Client: My target is a ubiquitin-like domain-containing protein from Roseburia, possibly just one domain of it: MEEKVVVEFINDMKQTHVDLEIPLEITANDLVLALNEAYGLGMDTDNIFSCYLVAENPIAFLRGNKTLKEFGIRNGSYIIYRRA

The starting antibody Fv is: VH: EVQLVESGGGLVQPGGSLRLSCAASGFTLSDTIMHWVRQAPGKGLEWVAYILVKYGIISYADSVKGRFTISADTSKNTAYLQMNSLRAEDTAVYYCARSLGGRPFVFGYWGQGTLVTVSS VL: DIQMTQSPSSLSASVGDRVTITCRASQSISNYLAWYQQKPGKAPKLLIYSASTLQSGVPSRFSGSRSGTDFTLTISSLQPEDFATYYCQQYYSGLVTFGQGTKVEIK

Here is the predicted structure of the unmutated complex.
Amino acid sequence: MEEKVVVEFINDMKQTHVDLEIPLEITANDLVLALNEAYGLGMDTDNIFSCYLVAENPIAFLRGNKTLKEFGIRNGSYIIYRRA
Amino acid sequence: EVQLVESGGGLVQPGGSLRLSCAASGFTLSDTIMHWVRQAPGKGLEWVAYILVKYGIISYADSVKGRFTISADTSKNTAYLQMNSLRAEDTAVYYCARSLGGRPFVFGYWGQGTLVTVSS
Amino acid sequence: DIQMTQSPSSLSASVGDRVTITCRASQSISNYLAWYQQKPGKAPKLLIYSASTLQSGVPSRFSGSRSGTDFTLTISSLQPEDFATYYCQQYYSGLVTFGQGTKVEIK
Repeated sequence: MEEKVVVEFINDMKQTHVDLEIPLEITANDLVLALNEAYGLGMDTDNIFSCYLVAENPIAFLRGNKTLKEFGIRNGSYIIYRRA
Repeated sequence: EVQLVESGGGLVQPGGSLRLSCAASGFTLSDTIMHWVRQAPGKGLEWVAYILVKYGIISYADSVKGRFTISADTSKNTAYLQMNSLRAEDTAVYYCARSLGGRPFVFGYWGQGTLVTVSS
Repeated sequence: DIQMTQSPSSLSASVGDRVTITCRASQSISNYLAWYQQKPGKAPKLLIYSASTLQSGVPSRFSGSRSGTDFTLTISSLQPEDFATYYCQQYYSGLVTFGQGTKVEIK
């Protein structure tokens, strides 16, 4: 059974937002790849370790191979795309 | 050839539950984003939910949050919609749809739909 | 939330007519708009995506255009098989929304 949380994904470039149910066992890199593909964010994922998303509650830069659980992502977290 | 076949619709009382299935063929479910879209009799289209199957990332329309659960079983190449606490306003034909390649929210492929009627 | 308003709600037309259906977004959605055709008892069929790109297999009499937040579906010469309901759909935000539909009927 997957442990999932509900977060708000904010695209600051489009000024849009959506609630997402996200598994905690995926990595920050997985999340970057998934959201980049699903929402056409335009990130250069050939250089994945330079790509990130900003988290709030807690404040973090989501990148690399740590899981979302390890970052402390929880119900009510924000996941934010801003141009680097 | 891409095909989507919905099943599991029927008559159910308010407060009841129903599980819809969307059997996919001609493509691998895990490589796609699967959607449910519904249409009340004589009304327009309303998006219900999606699942990014590979990652298990899900979004729901406000009208169904907390009552419906979308899922996928990649071993059966099938998506599901579990509908709980059903209300009369949930009466609709339910379509499953697959995104057009490279365009996650453009619905290039649709099933024929399954009717759900919520009535006393 | 992004609202999509279609006009007209219905129209009557004859074979050979030029038909124009409009869809207005409540905010800018760039070119993230699709058009669908639906006949009674059938699933919707994708006609146009990215505001103006014709889906494979769709006749060239169908076209789409954008002016700001106003989007137009045009059928240059209406055929008998084109009597249907047409829906626009935005996909700019993470929440997909459809217009309420435009029914095209035989005059």

Where does it sit?

Consultant: Across a helix, around Ala34, Ala38 and Tyr39, and the neighboring strand, from Thr16 to Ile22. The heavy chain (HC) supplies most contacts, while the light chain (LC) reaches Lys14, Thr16 and Val18. Numbering is sequential along each chain, and residues without HC or LC belong to the target. Every structure and binding effect here is computed, not measured.

Client: The first step puts isoleucine in place of LC Gly94, which only grazes Tyr39. How does it fare?

Consultant: It comes out behind in the prediction. Isoleucine rests against Val18 and Tyr39, but LC Tyr92 loses its backbone hydrogen bond to Lys14, and LC Ser93 leaves Thr16. Fitting it in may displace the loop.

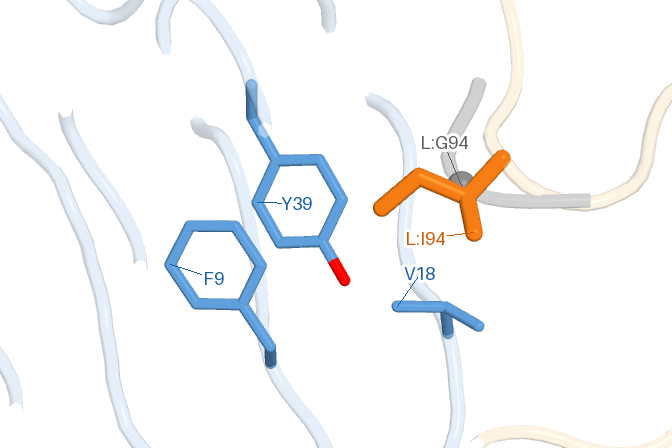
Isoleucine in place of LC Gly94 near Phe9, Val18 and Tyr39, with the old residue gray, the new one orange and target residues blue. Each close-up shows one of several predicted models, with close polar atoms joined by dashes; the description keeps to bonds found in a majority of the models.

Client: What about tryptophan in place of LC Gly94, with methionine in place of both HC Ile33, which contacts Ala38, and HC Ile58, which pairs backbones with Glu21?

Consultant: Together they are predicted to be deleterious. Tryptophan reaches Phe9, Asn11, His17, Val18 and Tyr39, and HC Met58 keeps the backbone bond, but HC Met33 hardly meets Ala38. Crowding or looser helix contact could be responsible; the edits can't be separated here.

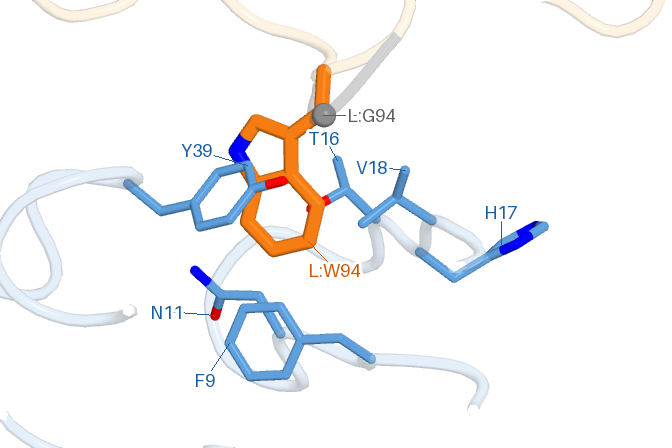
Tryptophan in place of LC Gly94, with Phe9, Asn11, Val18 and Tyr39 nearby.

Client: Next come valine in place of HC Tyr50, leucine in place of HC Tyr55 and tyrosine in place of HC Gly56. Originally, HC Tyr50 hydrogen-bonds to Tyr39, HC Tyr55 lies against Asp30 and Ala34, and the HC Gly56 backbone bonds to Lys4.

Consultant: The set is predicted to be neutral and isn't kept. Both hydrogen bonds go, HC Leu55 settles against Ile26 and Asp30, and HC Tyr56 skims Lys4, Glu21 and Pro23. New nonpolar contact may offset the losses.

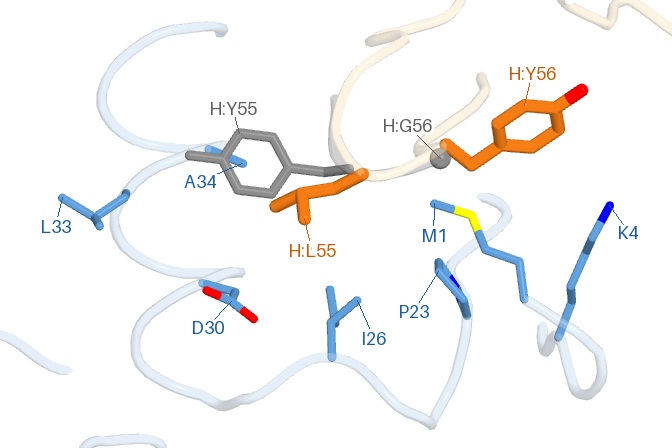
Leucine in place of HC Tyr55 and tyrosine in place of HC Gly56, near Lys4, Pro23, Ile26 and Asp30.

Client: And tyrosine in place of HC Phe105, which leans on Tyr39?

Consultant: The prediction is essentially unchanged, so phenylalanine stays. Tyrosine contacts Ala38 instead and hydrogen-bonds to its backbone, apparently an even trade.

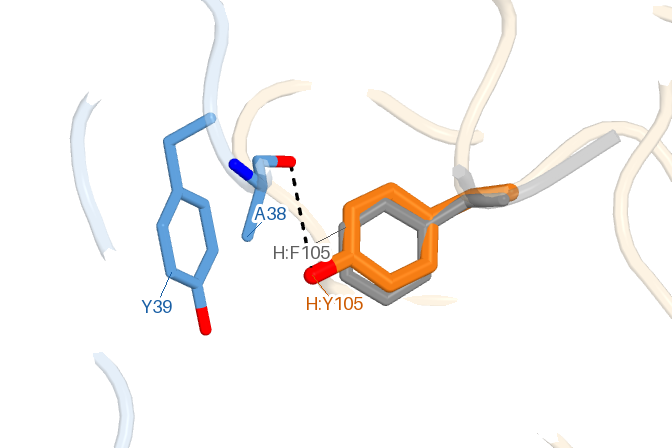
Tyrosine in place of HC Phe105, beside Ala38 and Tyr39.

Client: HC Leu52 covers Ala34 and Ala38. What does arginine do in its place?

Consultant: It brings a large predicted loss. The complex can't be modelled reliably, so there are no new contacts to describe. Plausibly, a long, charged side chain is a poor match for two alanine methyl groups.

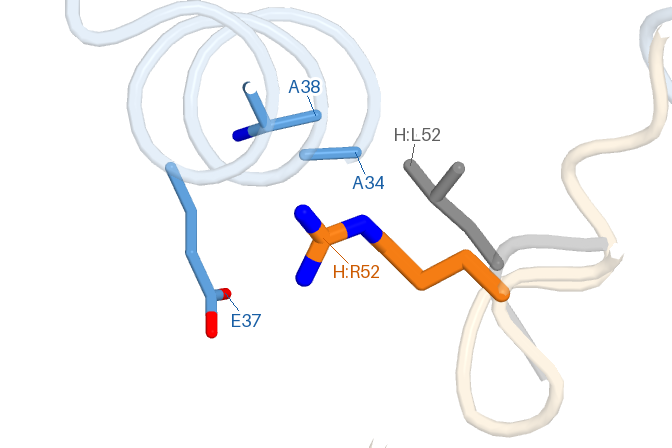
Arginine in place of HC Leu52, overlaid on the earlier design's pose near Ala34, Glu37 and Ala38.

Client: How about arginine in place of LC Leu95, which touches Val18?

Consultant: That is computed to be favorable and becomes the best design so far. Arginine still lies against Val18, probably using its hydrocarbon stem. No new salt bridge appears, so the contacts don't explain the gain.

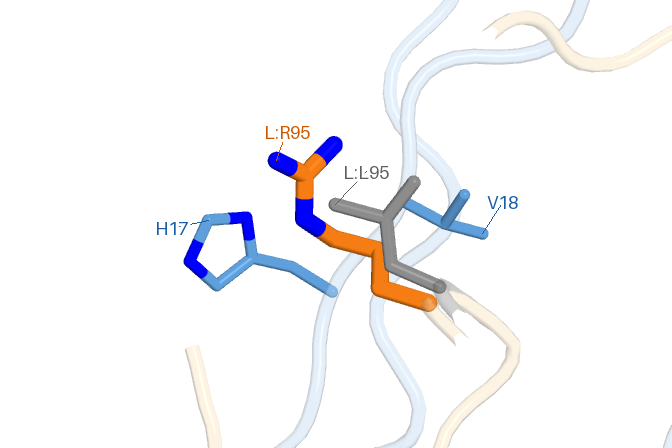
Arginine in place of LC Leu95, beside His17 and Val18.

Client: On that design, LC Gly94 brushes Val18 and Tyr39. What if valine takes its place?

Consultant: This is expected to be a stronger binder, and valine carries forward. It nestles against both residues, and HC Tyr50 now also rests on Tyr39. Valine may fill the space without pushing the loop aside, although the earlier isoleucine had a different neighbor at LC 95, so size may not be the whole story.

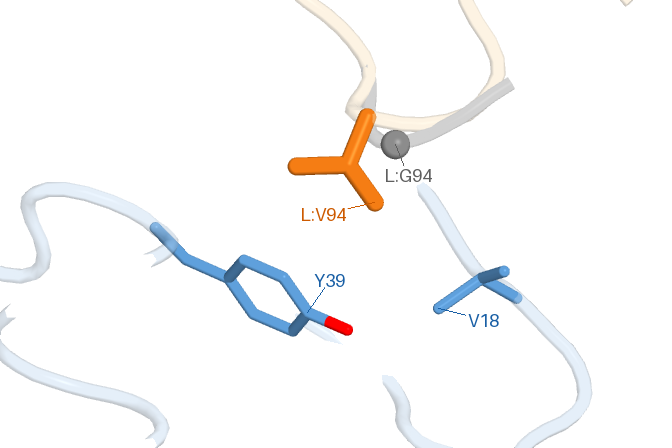
Valine in place of LC Gly94, next to Val18 and Tyr39.

Client: Now leucine in place of HC Phe105, whose ring still meets Tyr39?

Consultant: It is computed to be unfavorable. Leucine only grazes Ala38, and the LC Tyr92 side chain loses a hydrogen bond to the Lys14 backbone. In this setting, the smaller residue seems unable to reach Tyr39.

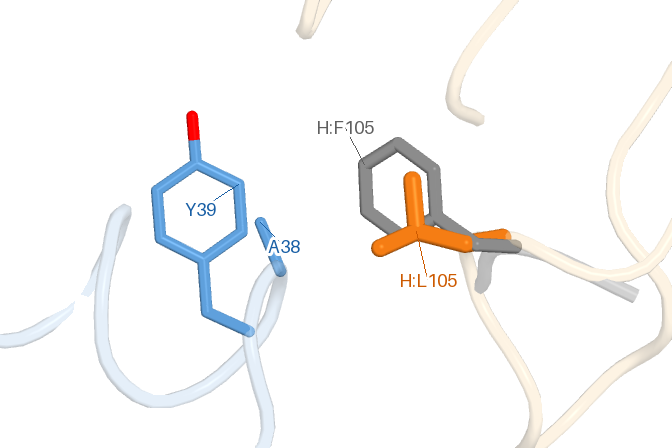
Leucine in place of HC Phe105, near Ala38 and Tyr39.

Client: The next step puts leucine in place of both HC Pro104 and HC Phe105, and glycine in place of LC Val94. The proline contacts Ala38, the phenylalanine Tyr39, and the valine Val18 and Tyr39.

Consultant: The combination comes out ahead in the prediction, making it the best design so far. HC Leu105 now meets Tyr39, HC Leu104 lightly skirts Glu37 through Gly40, and HC Ile57 gains Ile26. The restored glycine makes only faint contact, HC Tyr50 eases off Tyr39, and the LC Tyr92 side chain again loses its bond. Removing proline or valine may let HC Leu105 settle differently, but no single edit can take the credit.

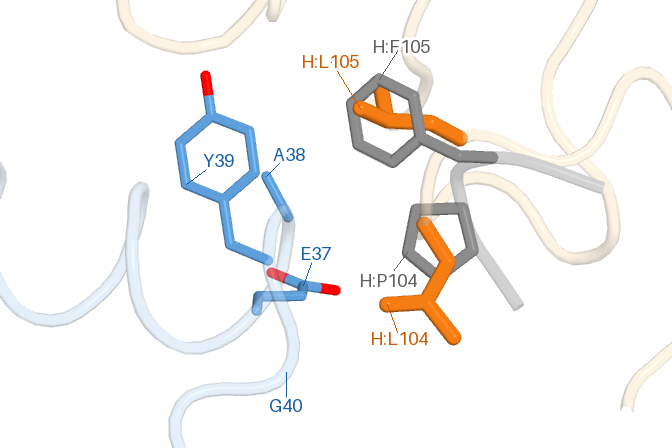
Leucine in place of HC Pro104 and HC Phe105, near Glu37, Ala38, Tyr39 and Gly40.

Client: With HC Leu105 against Tyr39, what does tyrosine do in its place?

Consultant: That gives a predicted loss. Tyrosine scarcely reaches Tyr39, and LC Arg95 leaves Val18, although HC Leu104 moves closer to Ala38 and Tyr39. The ring seems to suit this loop less well than the proline-containing one.

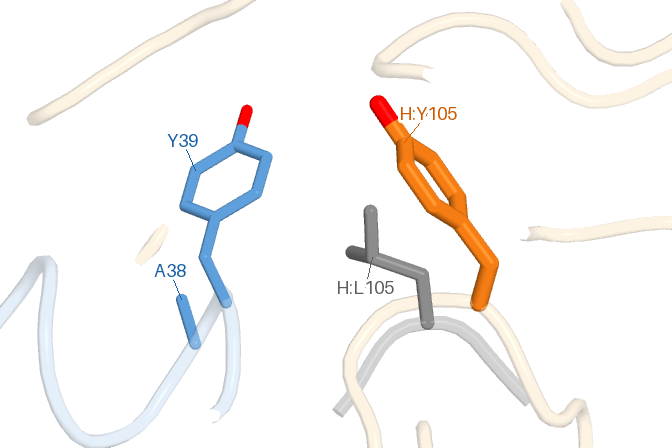
Tyrosine in place of HC Leu105, beside Ala38 and Tyr39.

Client: What about tryptophan alone in place of LC Gly94, which again just brushes Val18 and Tyr39?

Consultant: It is expected to be a much weaker binder. Tryptophan presses against Phe9, Val18 and Tyr39, while HC Ile57 loses Ile26. Such bulk probably shifts the whole antibody, so more local contact need not mean a better fit.

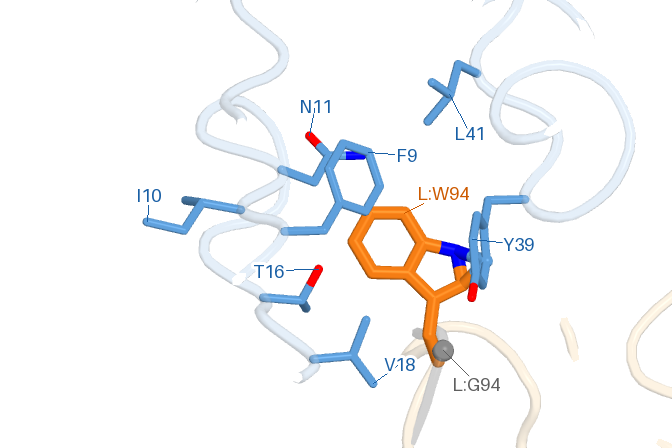
Tryptophan in place of LC Gly94, with Phe9, Val18, Tyr39 and Leu41 nearby.

Client: LC Tyr92 touches Lys14 and Thr16, and its backbone bonds to Lys14. Suppose phenylalanine takes its place?

Consultant: The edit is predicted to be neutral, and tyrosine stays. Phenylalanine preserves all those contacts, suggesting the hydroxyl adds little in this design.

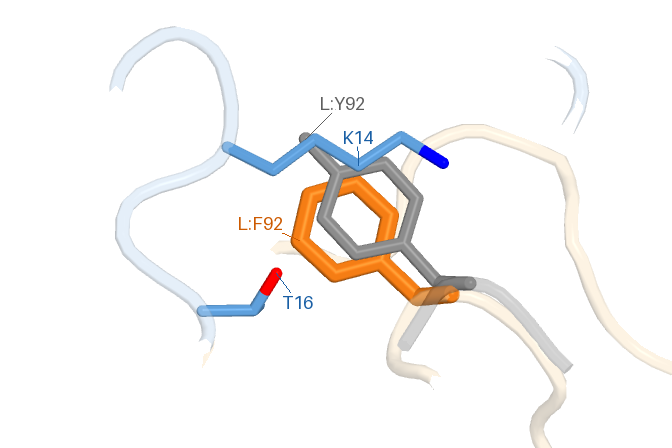
Phenylalanine in place of LC Tyr92, beside Lys14 and Thr16.

Client: Then leucine in place of HC Tyr50, asparagine in place of HC Ser59 and lysine in place of HC Leu104? The tyrosine hydrogen-bonds to Tyr39 and the serine to the Asp19 backbone, while HC Leu104 skims Glu37 through Gly40.

Consultant: These come out far behind in the prediction. HC Lys104 forms a salt bridge with Glu37, and HC Asn59 keeps the Asp19 bond while adding Leu20, but HC Leu50 loses the Tyr39 bond. That loss may contribute, yet it also occurs in the neutral set containing HC Val50, so the cause is uncertain.

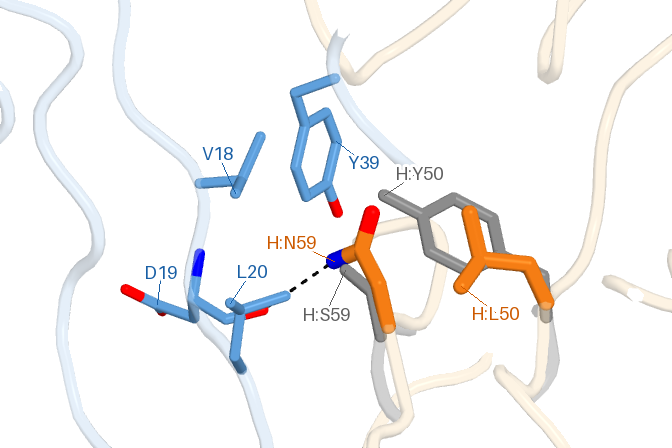
Leucine in place of HC Tyr50 and asparagine in place of HC Ser59, near Val18, Asp19, Leu20 and Tyr39.

Client: And tryptophan in place of HC Leu104, with its light hold on the helix end?

Consultant: There is no real predicted change, so leucine remains. Tryptophan only brushes Glu37 and Ala38, suggesting this position has room for bulk but gains little from it.

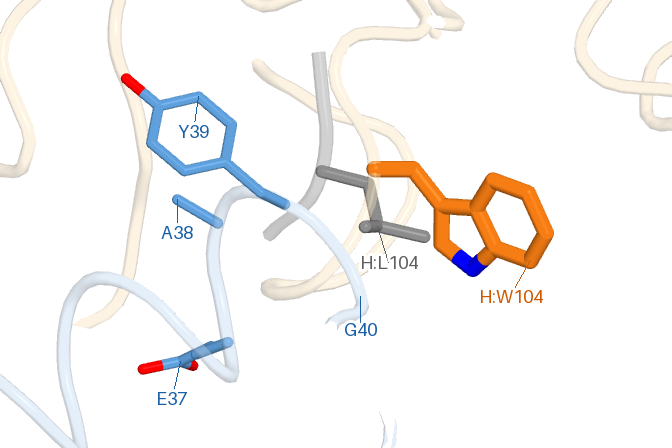
Tryptophan in place of HC Leu104, near Glu37, Ala38, Tyr39 and Gly40.

Client: What about arginine in place of HC Ser59, leucine in place of HC Arg103 and glycine in place of LC Arg95? The old residues respectively bond to the Asp19 backbone, form a salt bridge with Glu37 and touch Val18.

Consultant: The trio is predicted to be deleterious. All three interactions disappear, as do the HC Ile33 contact with Ala38 and the LC Tyr92 backbone bond. HC Arg59 reaches Val18 and Leu20, HC Leu103 meets Glu37 and Ala38, and LC Ser93 bonds to Asn11 and Thr16, but these apparently don't compensate.

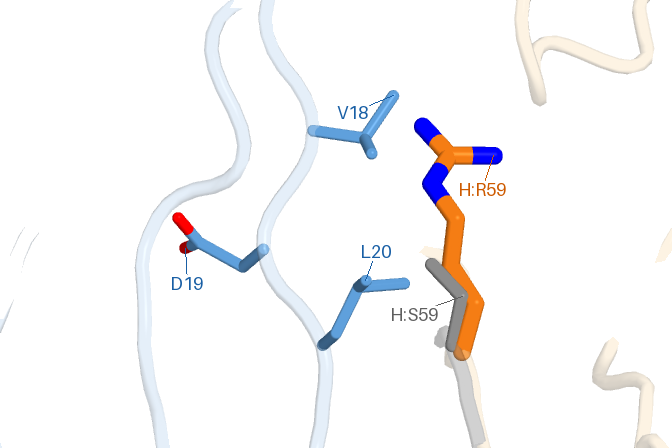
Arginine in place of HC Ser59, beside Val18, Asp19 and Leu20.

Client: Which design is best overall?

Consultant: The one with arginine in place of LC Leu95 and leucine in place of HC Pro104 and HC Phe105, with LC Gly94 restored. It is expected to be a far stronger binder than the start, and its interface is modelled with confidence.

Its sequence is: VH: EVQLVESGGGLVQPGGSLRLSCAASGFTLSDTIMHWVRQAPGKGLEWVAYILVKYGIISYADSVKGRFTISADTSKNTAYLQMNSLRAEDTAVYYCARSLGGRLLVFGYWGQGTLVTVSS VL: DIQMTQSPSSLSASVGDRVTITCRASQSISNYLAWYQQKPGKAPKLLIYSASTLQSGVPSRFSGSRSGTDFTLTISSLQPEDFATYYCQQYYSGRVTFGQGTKVEIK

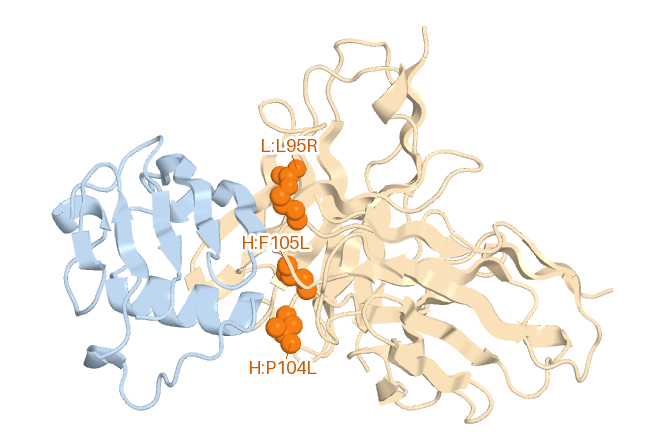
The whole final complex, with the target pale blue, the binder pale orange and side chains that differ from the start as orange spheres.

Client: So what does this target want from a binder?

Consultant: The predictions favor nonpolar cover for the helix: HC Ile33 and HC Leu52 over the alanines, and HC Leu105 against Tyr39, provided HC Leu104 and LC Gly94 accompany it. HC Ile57 covers Leu20, Ile22 and Ile26, and arginine is preferred to leucine at LC 95, beside Val18.

The favored design also keeps hydrogen bonds from HC Tyr50 to Tyr39, HC Ser59 to Asp19, and the HC Ile58 backbone to Glu21, plus salt bridges from HC Lys65 to Asp19 and HC Arg103 to Glu37, though none is tested alone. At LC 92, either tyrosine or phenylalanine serves against Lys14 and Thr16.

The predictions argue for keeping LC 94 small, glycine or valine depending on its neighbors. Above all, they disfavor tryptophan there and arginine at HC 52, facing Ala34 and Ala38.